Interviewer: The target is a transglycosylase SLT domain-containing protein from Actinomycetes, and the binder is a nanobody.

The target sequence is: MGWVYPPLLLKGLAFLVVPPDQMAAFTAIISRESSWNVFAVNPSSGAYGLAQALPAEKMSAEGVDWFFNPLTQLRWAYKYMNKRYGSPNAAWDFWQQHHWY

The starting nanobody is: EVQLVESGGGLVQPGGSLRLSCAASGRTSGIDSMAWYRQAPGKGRELVAGITRGGGTRYADSVKGRFTISRDNAKNTLYLQMNSLRPEDTAVYYCAAEYRDWSLGYNLLSLFTIYWGQGTLVTVSS

This is the structural model for those sequences.
């Protein structure tokens, strides 16, 4: 019942953030983490948003508006994948082996 | 355009309660999610609580169990019930609303806008 962003719109926003050669992996991870739901909450852990940030407040490094703003969430996710794994491609390789990231 | 006007702030003793309201006016049919933020003197603005159009809520750890966010979608009004207030809750509280323009645009960034209110001061002091 609530308002949701169409996934195509969100993938368009991701294209503004993520290099073309990383887009397939990036979008695969977001699909698995949240099914492109900007407001997704994992009820067990409290992980939040498109990339299931935990704690969600870490996304404030990209903007105070992380609760609402899918672009803030996507920028954070891209930087996280780079920092933790080196790239979205590397993060996706990890996911495929471990089924988490 | 959307205008947000907060009310209900004031001076209150520790342990007291206040209820904040935020009335939205203008092109309110585009409002989706809403939130309360606060900014203490010398600090950055932080999320206090958020609520989606469908009623899903999120709270900052520092206010969980004490504050309750709610909204009346028919009146486009957002509320924050603040109980068990502490001196560290002293801040200017801002209403924020996510606006979505469902008309097709050629600029994806313009499809998403956040409107902010002017703020209402809450002071918790003996």
């Amino acid at each position: 019942m609530g308002w949701v962003y169409p996934p195509l719109l969100l993938k368009g926003l991701a294209f503004l953030v993520v290099p073309p050669d990383q887009m397939a992996a990036f979008t695969a991870i977001i699909s698995r983490e949240s099914s492109w739901n900007v407001f997704a909450v994992n009820p067990s852990s409290g992980a939040y948003g498109l990339a299931q940030a935990l704690p969600a407040e870490k996304m404030s490094a990209e903007g105070v508006d992380w609760f609402f703003n899918p672009l803030t969430q996507l920028r954070w996710a891209y930087k996280y994948m780079n920092k933790r794994y080196g790239s979205p491609n590397a993060a996706w390789d990890f996911w495929q082996q471990h089924h988490w990231y | 355009e959307v205008q947000l006007v907060e009310s209900g702030g004031g001076l209150v003793q520790p342990g007291g309660s206040l209820r904040l309201s935020c009335a939205a006016s203008g092109r309110t049919s585009g409002i989706d999610s809403m939130a309360w933020y606060r900014q203490a003197p010398g600090k950055g603005r932080e999320l206090v609580a958020g609520i989606t159009r469908g009623g899903g809520t999120r709270y900052a750890d520092s206010v969980k169990g004490r504050f309750t966010i709610s909204r009346d979608n028919a009146k486009n009004t957002l509320y924050l019930q603040m109980n068990s207030l502490r001196p560290e809750d002293t801040a200017v509280y801002y209403c924020a609303a996510e606006y979505r323009d469902w008309s097709l645009g050629y600029n994806l960034l313009s499809l998403f806008t956040i409107y902010w209110g002017q703020g209402t001061l809450v002071t918790v002091s003996s």

Where is the site?

Designer: It spans helices and loops. The target's helices contribute L9, G12, L13, L16 and P70, while its loops supply V64, D65 and many aromatics, including Y5, F39, Y48, W66, F67 and F68. Numbering runs sequentially along each chain, without an antibody scheme. Every structure and outcome here is computed, and none is measured in an assay.

Interviewer: With the starting nanobody as the current lead, is binding enhanced by I114T?

Designer: No, predicted binding is diminished. The binder's I114, in CDR3, rests against target F68. Threonine offers less hydrophobic surface, which may matter, but this candidate has no reliable pose to confirm that.

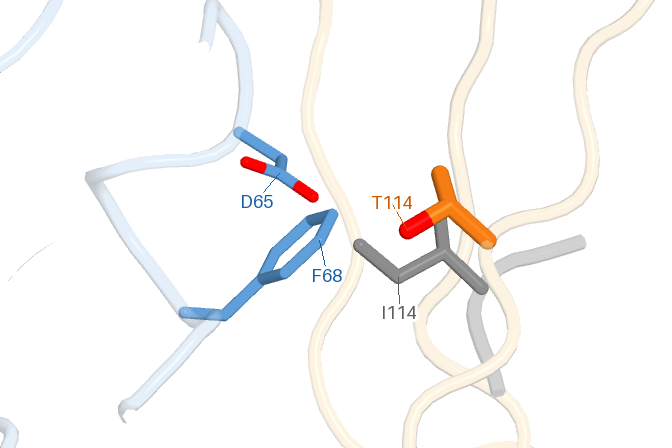
I114T is shown with the old side chain in gray, the new one in orange, and target D65 and F68 in blue. Each close-up shows one of several predicted models, with close polar atoms joined by dashes; only those that persist from model to model count as bonds in the text.

Interviewer: Does G50A raise, lower or preserve binding?

Designer: It lowers predicted binding. G50 in CDR2 only grazes target F67. There may be little room for even a methyl group, though the alanine candidate's placement is too uncertain to tell.

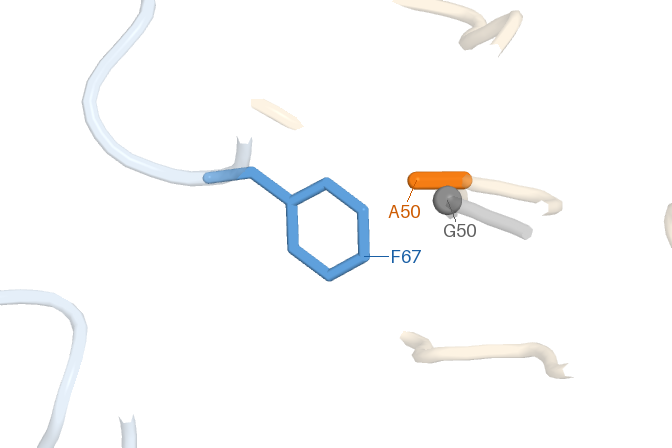
G50A is shown beside target F67.

Interviewer: Could E98F boost binding?

Designer: No, binding is expected to stay about level. E98 in CDR3 hydrogen-bonds to target Y5 and touches F68. Phenylalanine gives up that bond and lies against F68, N69 and P70. Elsewhere, binder D32 gains a hydrogen bond to Y5 and binder T52 reaches target G2, while binder A35 leaves F68. The gains and losses plausibly cancel, and the mutation is not kept.

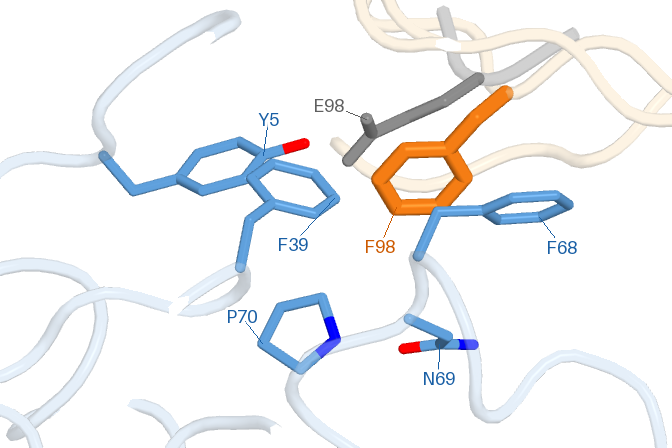
E98F is shown with target Y5, F39, F68, N69 and P70.

Interviewer: Can the W102Y candidate out-bind the current lead?

Designer: No, it roughly ties in the predictions, so W102 stays. Either aromatic at this CDR3 position meets target W3, although binder R53 loses its own contact with W3. The smaller ring seems to do much the same job.

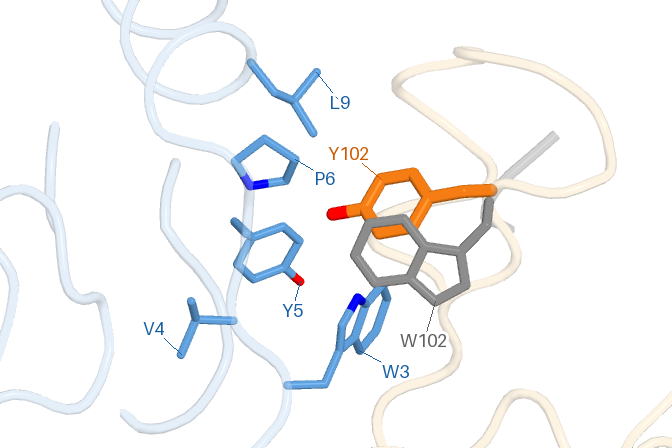
W102Y is shown with target W3, Y5 and L9.

Interviewer: Is binding lost with R58W?

Designer: No, predicted binding is preserved. R58 in CDR2 lies along target Y48, W66 and F67. Tryptophan keeps the first two and exchanges F67 for A56 and E57. Both side chains have flat groups suited to aromatic neighbours, which may explain the tie. R58 stays.

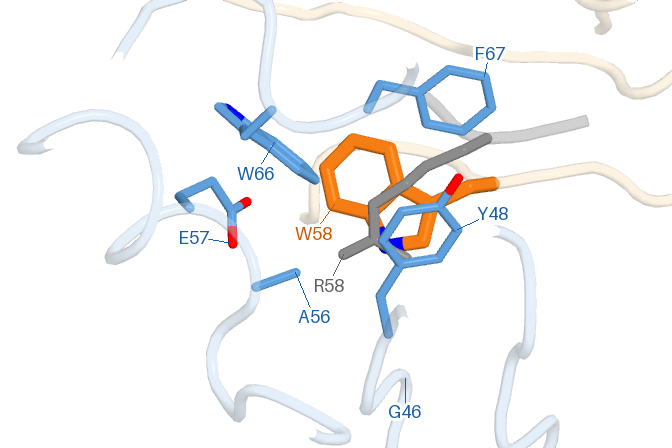
R58W is shown with target Y48, A56, E57, W66 and F67.

Interviewer: How is binding affected by G50Y?

Designer: Negatively, by prediction. A large ring replaces the glycine beside target F67, and no dependable pose emerges. Since alanine also does worse, I infer that this spot has little space or needs glycine's flexibility.

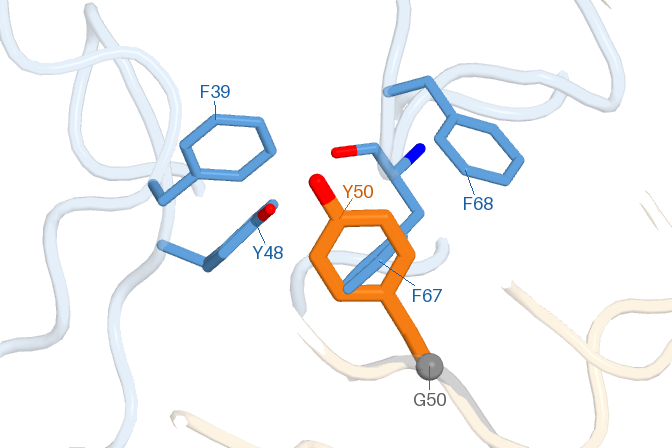
G50Y is laid onto the earlier design's pose, with target F39, Y48, F67 and F68.

Interviewer: Is binding enhanced by I114Y?

Designer: No, computed binding is diminished. Tyrosine might be too bulky where isoleucine meets target F68, but the complex is too uncertain to show its contacts. In this background, both a smaller and a larger side chain trail isoleucine.

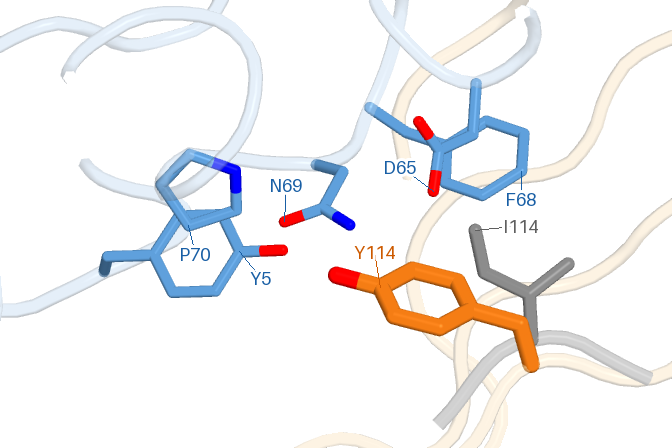
I114Y is shown with target Y5, D65, F68, N69 and P70.

Interviewer: Does E98L raise, lower or preserve binding?

Designer: It raises predicted binding, and this candidate becomes the current lead. Leucine loses glutamate's hydrogen bond but nestles against both target Y5 and F68. It probably avoids the cost of burying a charge among aromatic rings. Phenylalanine only ties, so shape appears to matter along with hydrophobicity.

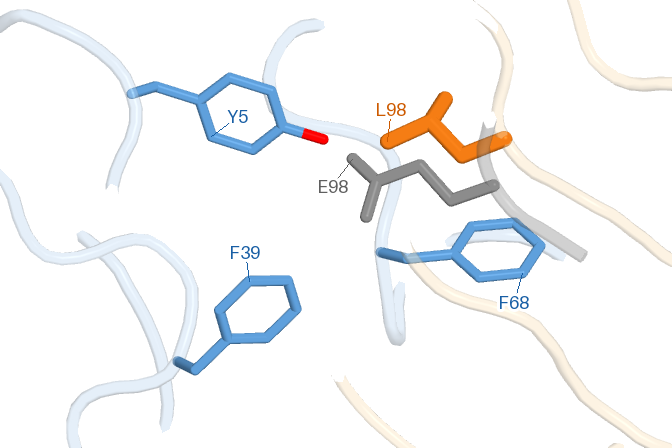
E98L is shown with target Y5, F39 and F68.

Interviewer: With E98L carried forward, could A96F boost binding?

Designer: No, it is predicted to reduce binding sharply. A96, at the base of CDR3, already touches target F68 with just a methyl group. A phenyl ring likely crowds that space, although there is no trustworthy pose to show it.

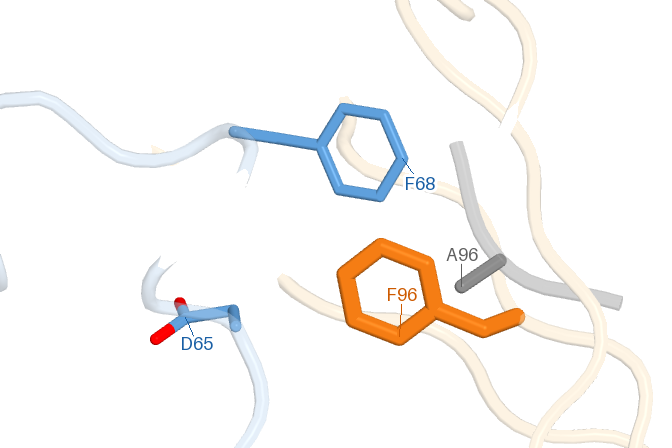
A96F is shown with target D65 and F68.

Interviewer: Can T52E out-bind the current lead?

Designer: No, it falls short in the predictions. T52 in CDR2 sits against target F39, and so does glutamate, so the contacts alone don't explain the drop. Placing a charge against that nonpolar ring may be costly.

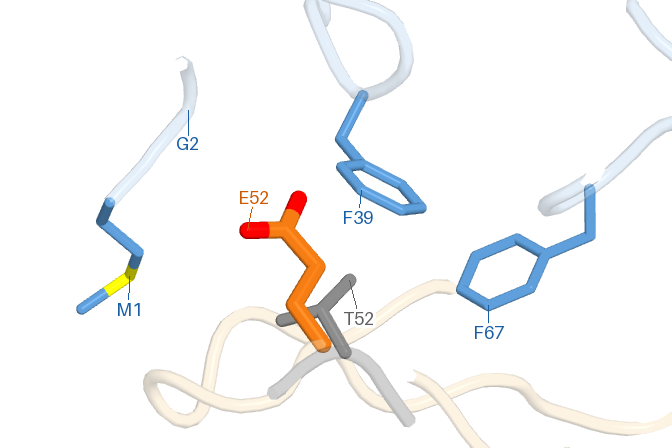
T52E is shown with target M1, G2, F39 and F67.

Interviewer: Is binding lost with G50P?

Designer: Yes, modelled binding declines. Proline makes fuller contact with target F67 than glycine does, but binder R58 loses target Y48 and W66, and binder A96 loses F68. Filling this space seems to disturb the surrounding fit, consistent with the alanine and tyrosine results.

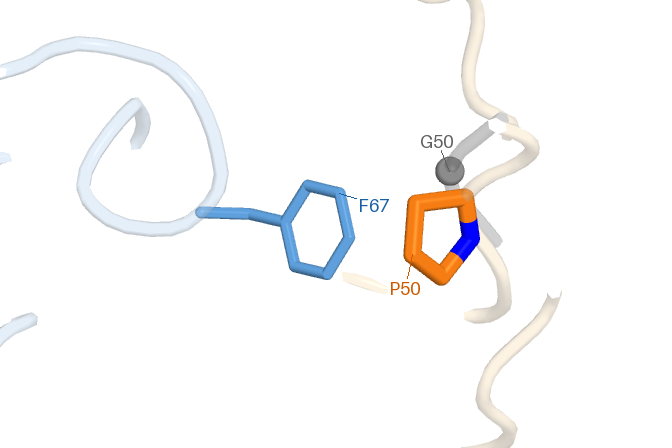
G50P is shown beside target F67.

Interviewer: How is binding affected by T52W?

Designer: Negatively, according to the predictions. Tryptophan keeps threonine's contact with target F39 and adds F67, but binder S33 parts from F39 and binder A35 from F68. The large ring may hold its smaller neighbours away from the target.

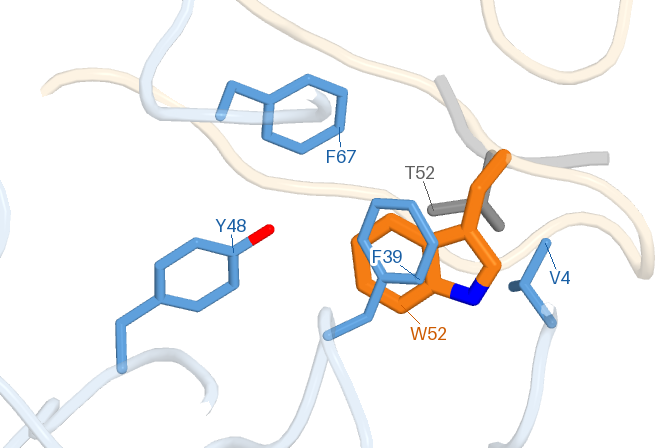
T52W is shown with target V4, F39, Y48 and F67.

Interviewer: Is binding enhanced by T52Y?

Designer: No, predicted binding is greatly diminished. Without a credible pose, I can't say what becomes of the contact with target F39, or why the drop is so steep. All three replacements are larger than threonine, suggesting that a compact residue fits best.

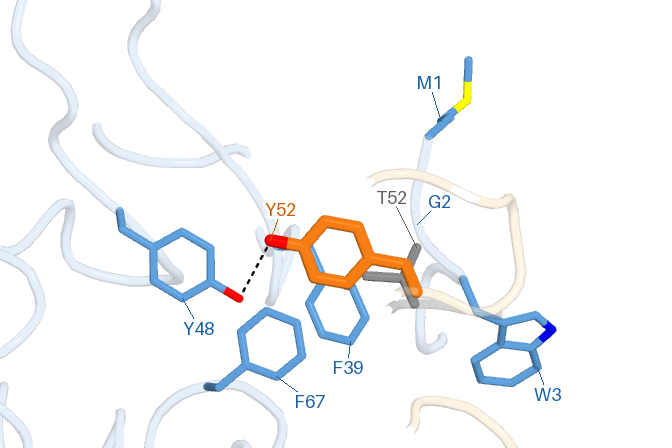
T52Y is shown with target W3, F39, Y48 and F67.

Interviewer: Does S33R raise, lower or preserve binding?

Designer: It lowers computed binding. In the current lead, S33 in CDR1 touches target F39 and F68. Arginine keeps both and adds F67, with further gains at binder A35, Y37 and R100. However, binder T52, R58 and L108 lose target F39, W66 and G12, respectively. Accommodating a long, charged side chain among these rings may cost more than the new contacts return.

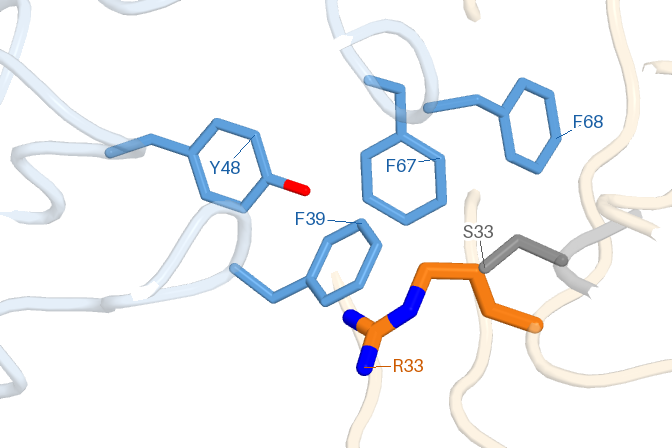
S33R is shown with target F39, Y48, F67 and F68.

Interviewer: Could G105L boost binding?

Designer: Yes, it is expected to, and it joins E98L in the current lead. G105 in CDR3 has no consistent target contact, and leucine only brushes target L9. Binder L108 gains target L16, while binder S33 loses F39 and binder A35 and A96 lose F68. These contacts don't readily explain the gain. Replacing a flexible glycine may help settle the loop against the target's helix.

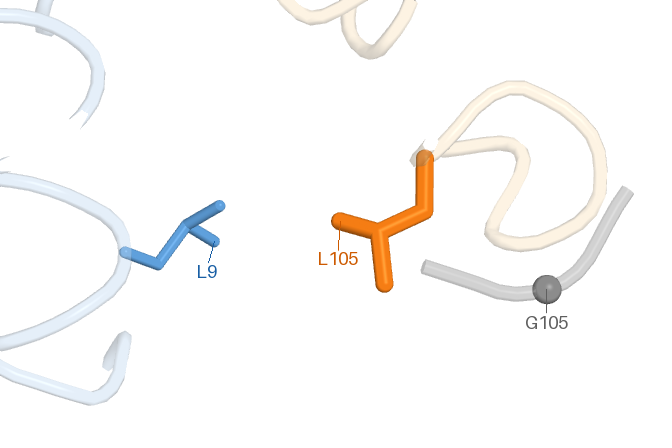
G105L is shown beside target L9, with the old binder laid onto the new pose.

Interviewer: Can I114T, in this background, out-bind the current lead?

Designer: Yes, by a large predicted margin, and it is kept. Isoleucine here touches target D65 and F68. Threonine retains both and adds a hydrogen bond to D65, a natural partner for its hydroxyl. Binder A35 and A96 regain F68, and binder L98 reaches target N69.

The same mutation does worse in the starting nanobody, so its value depends on context. E98L+G105L may position the loop for that bond, but neither mutation is paired with I114T alone, so neither can take sole credit.

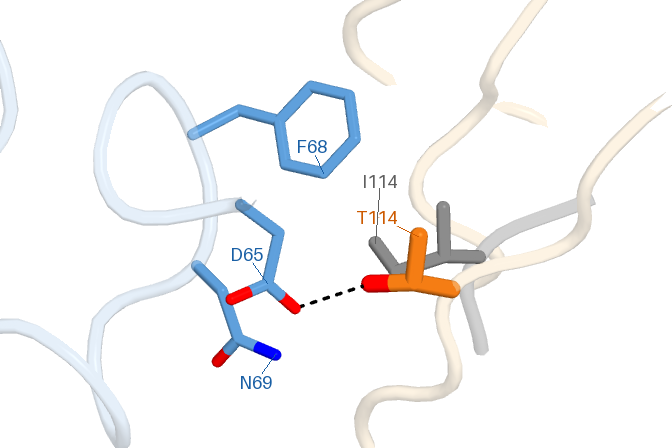
I114T is shown with target D65, F68 and N69.

Interviewer: Which candidate is best overall?

Designer: E98L+G105L+I114T, whose predicted binding is far better than the start's and whose interface is modelled with confidence.

Its sequence is: EVQLVESGGGLVQPGGSLRLSCAASGRTSGIDSMAWYRQAPGKGRELVAGITRGGGTRYADSVKGRFTISRDNAKNTLYLQMNSLRPEDTAVYYCAALYRDWSLLYNLLSLFTTYWGQGTLVTVSS

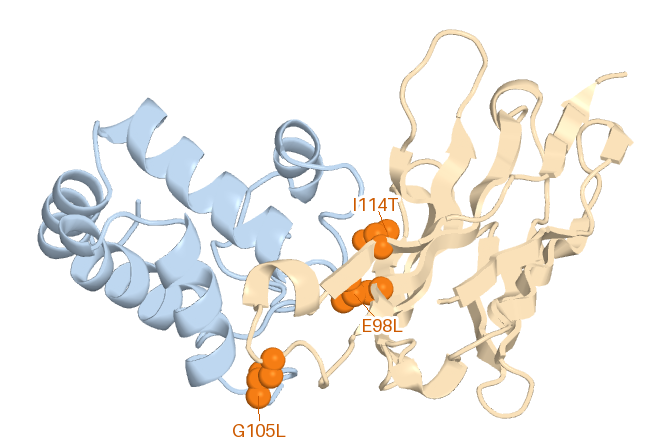
The whole final complex is shown with the target in pale blue, the binder in pale orange and the side chains of E98L+G105L+I114T as orange spheres.

Interviewer: What does this target want from a binder?

Designer: The predictions favor a close fit around target F68, made of small side chains at binder positions 33, 35 and 96 and a leucine at 98. With L98 and L105 present, they favor threonine at 114, hydrogen-bonded to target D65.

Hydrophobic CDR3 residues, W102, L108, L109, L111 and F112, cover the target's leucine-rich helical surface. In the framework, Y37 hydrogen-bonds to the backbone of target V64, W116 touches that valine, and L47 meets target W66 and F67. Of these binder positions only 102 is varied, so the others' roles rest on the modelled structure.

In the starting background, tyrosine at 102 and tryptophan at 58 are tolerated without benefit. Near target F39 and F67, the predictions favor keeping the binder's G50 and compact T52. They argue against added bulk at 33, 50, 52 or 96, and against charge at 33, 52 or 98, even where a longer side chain reaches more of the target.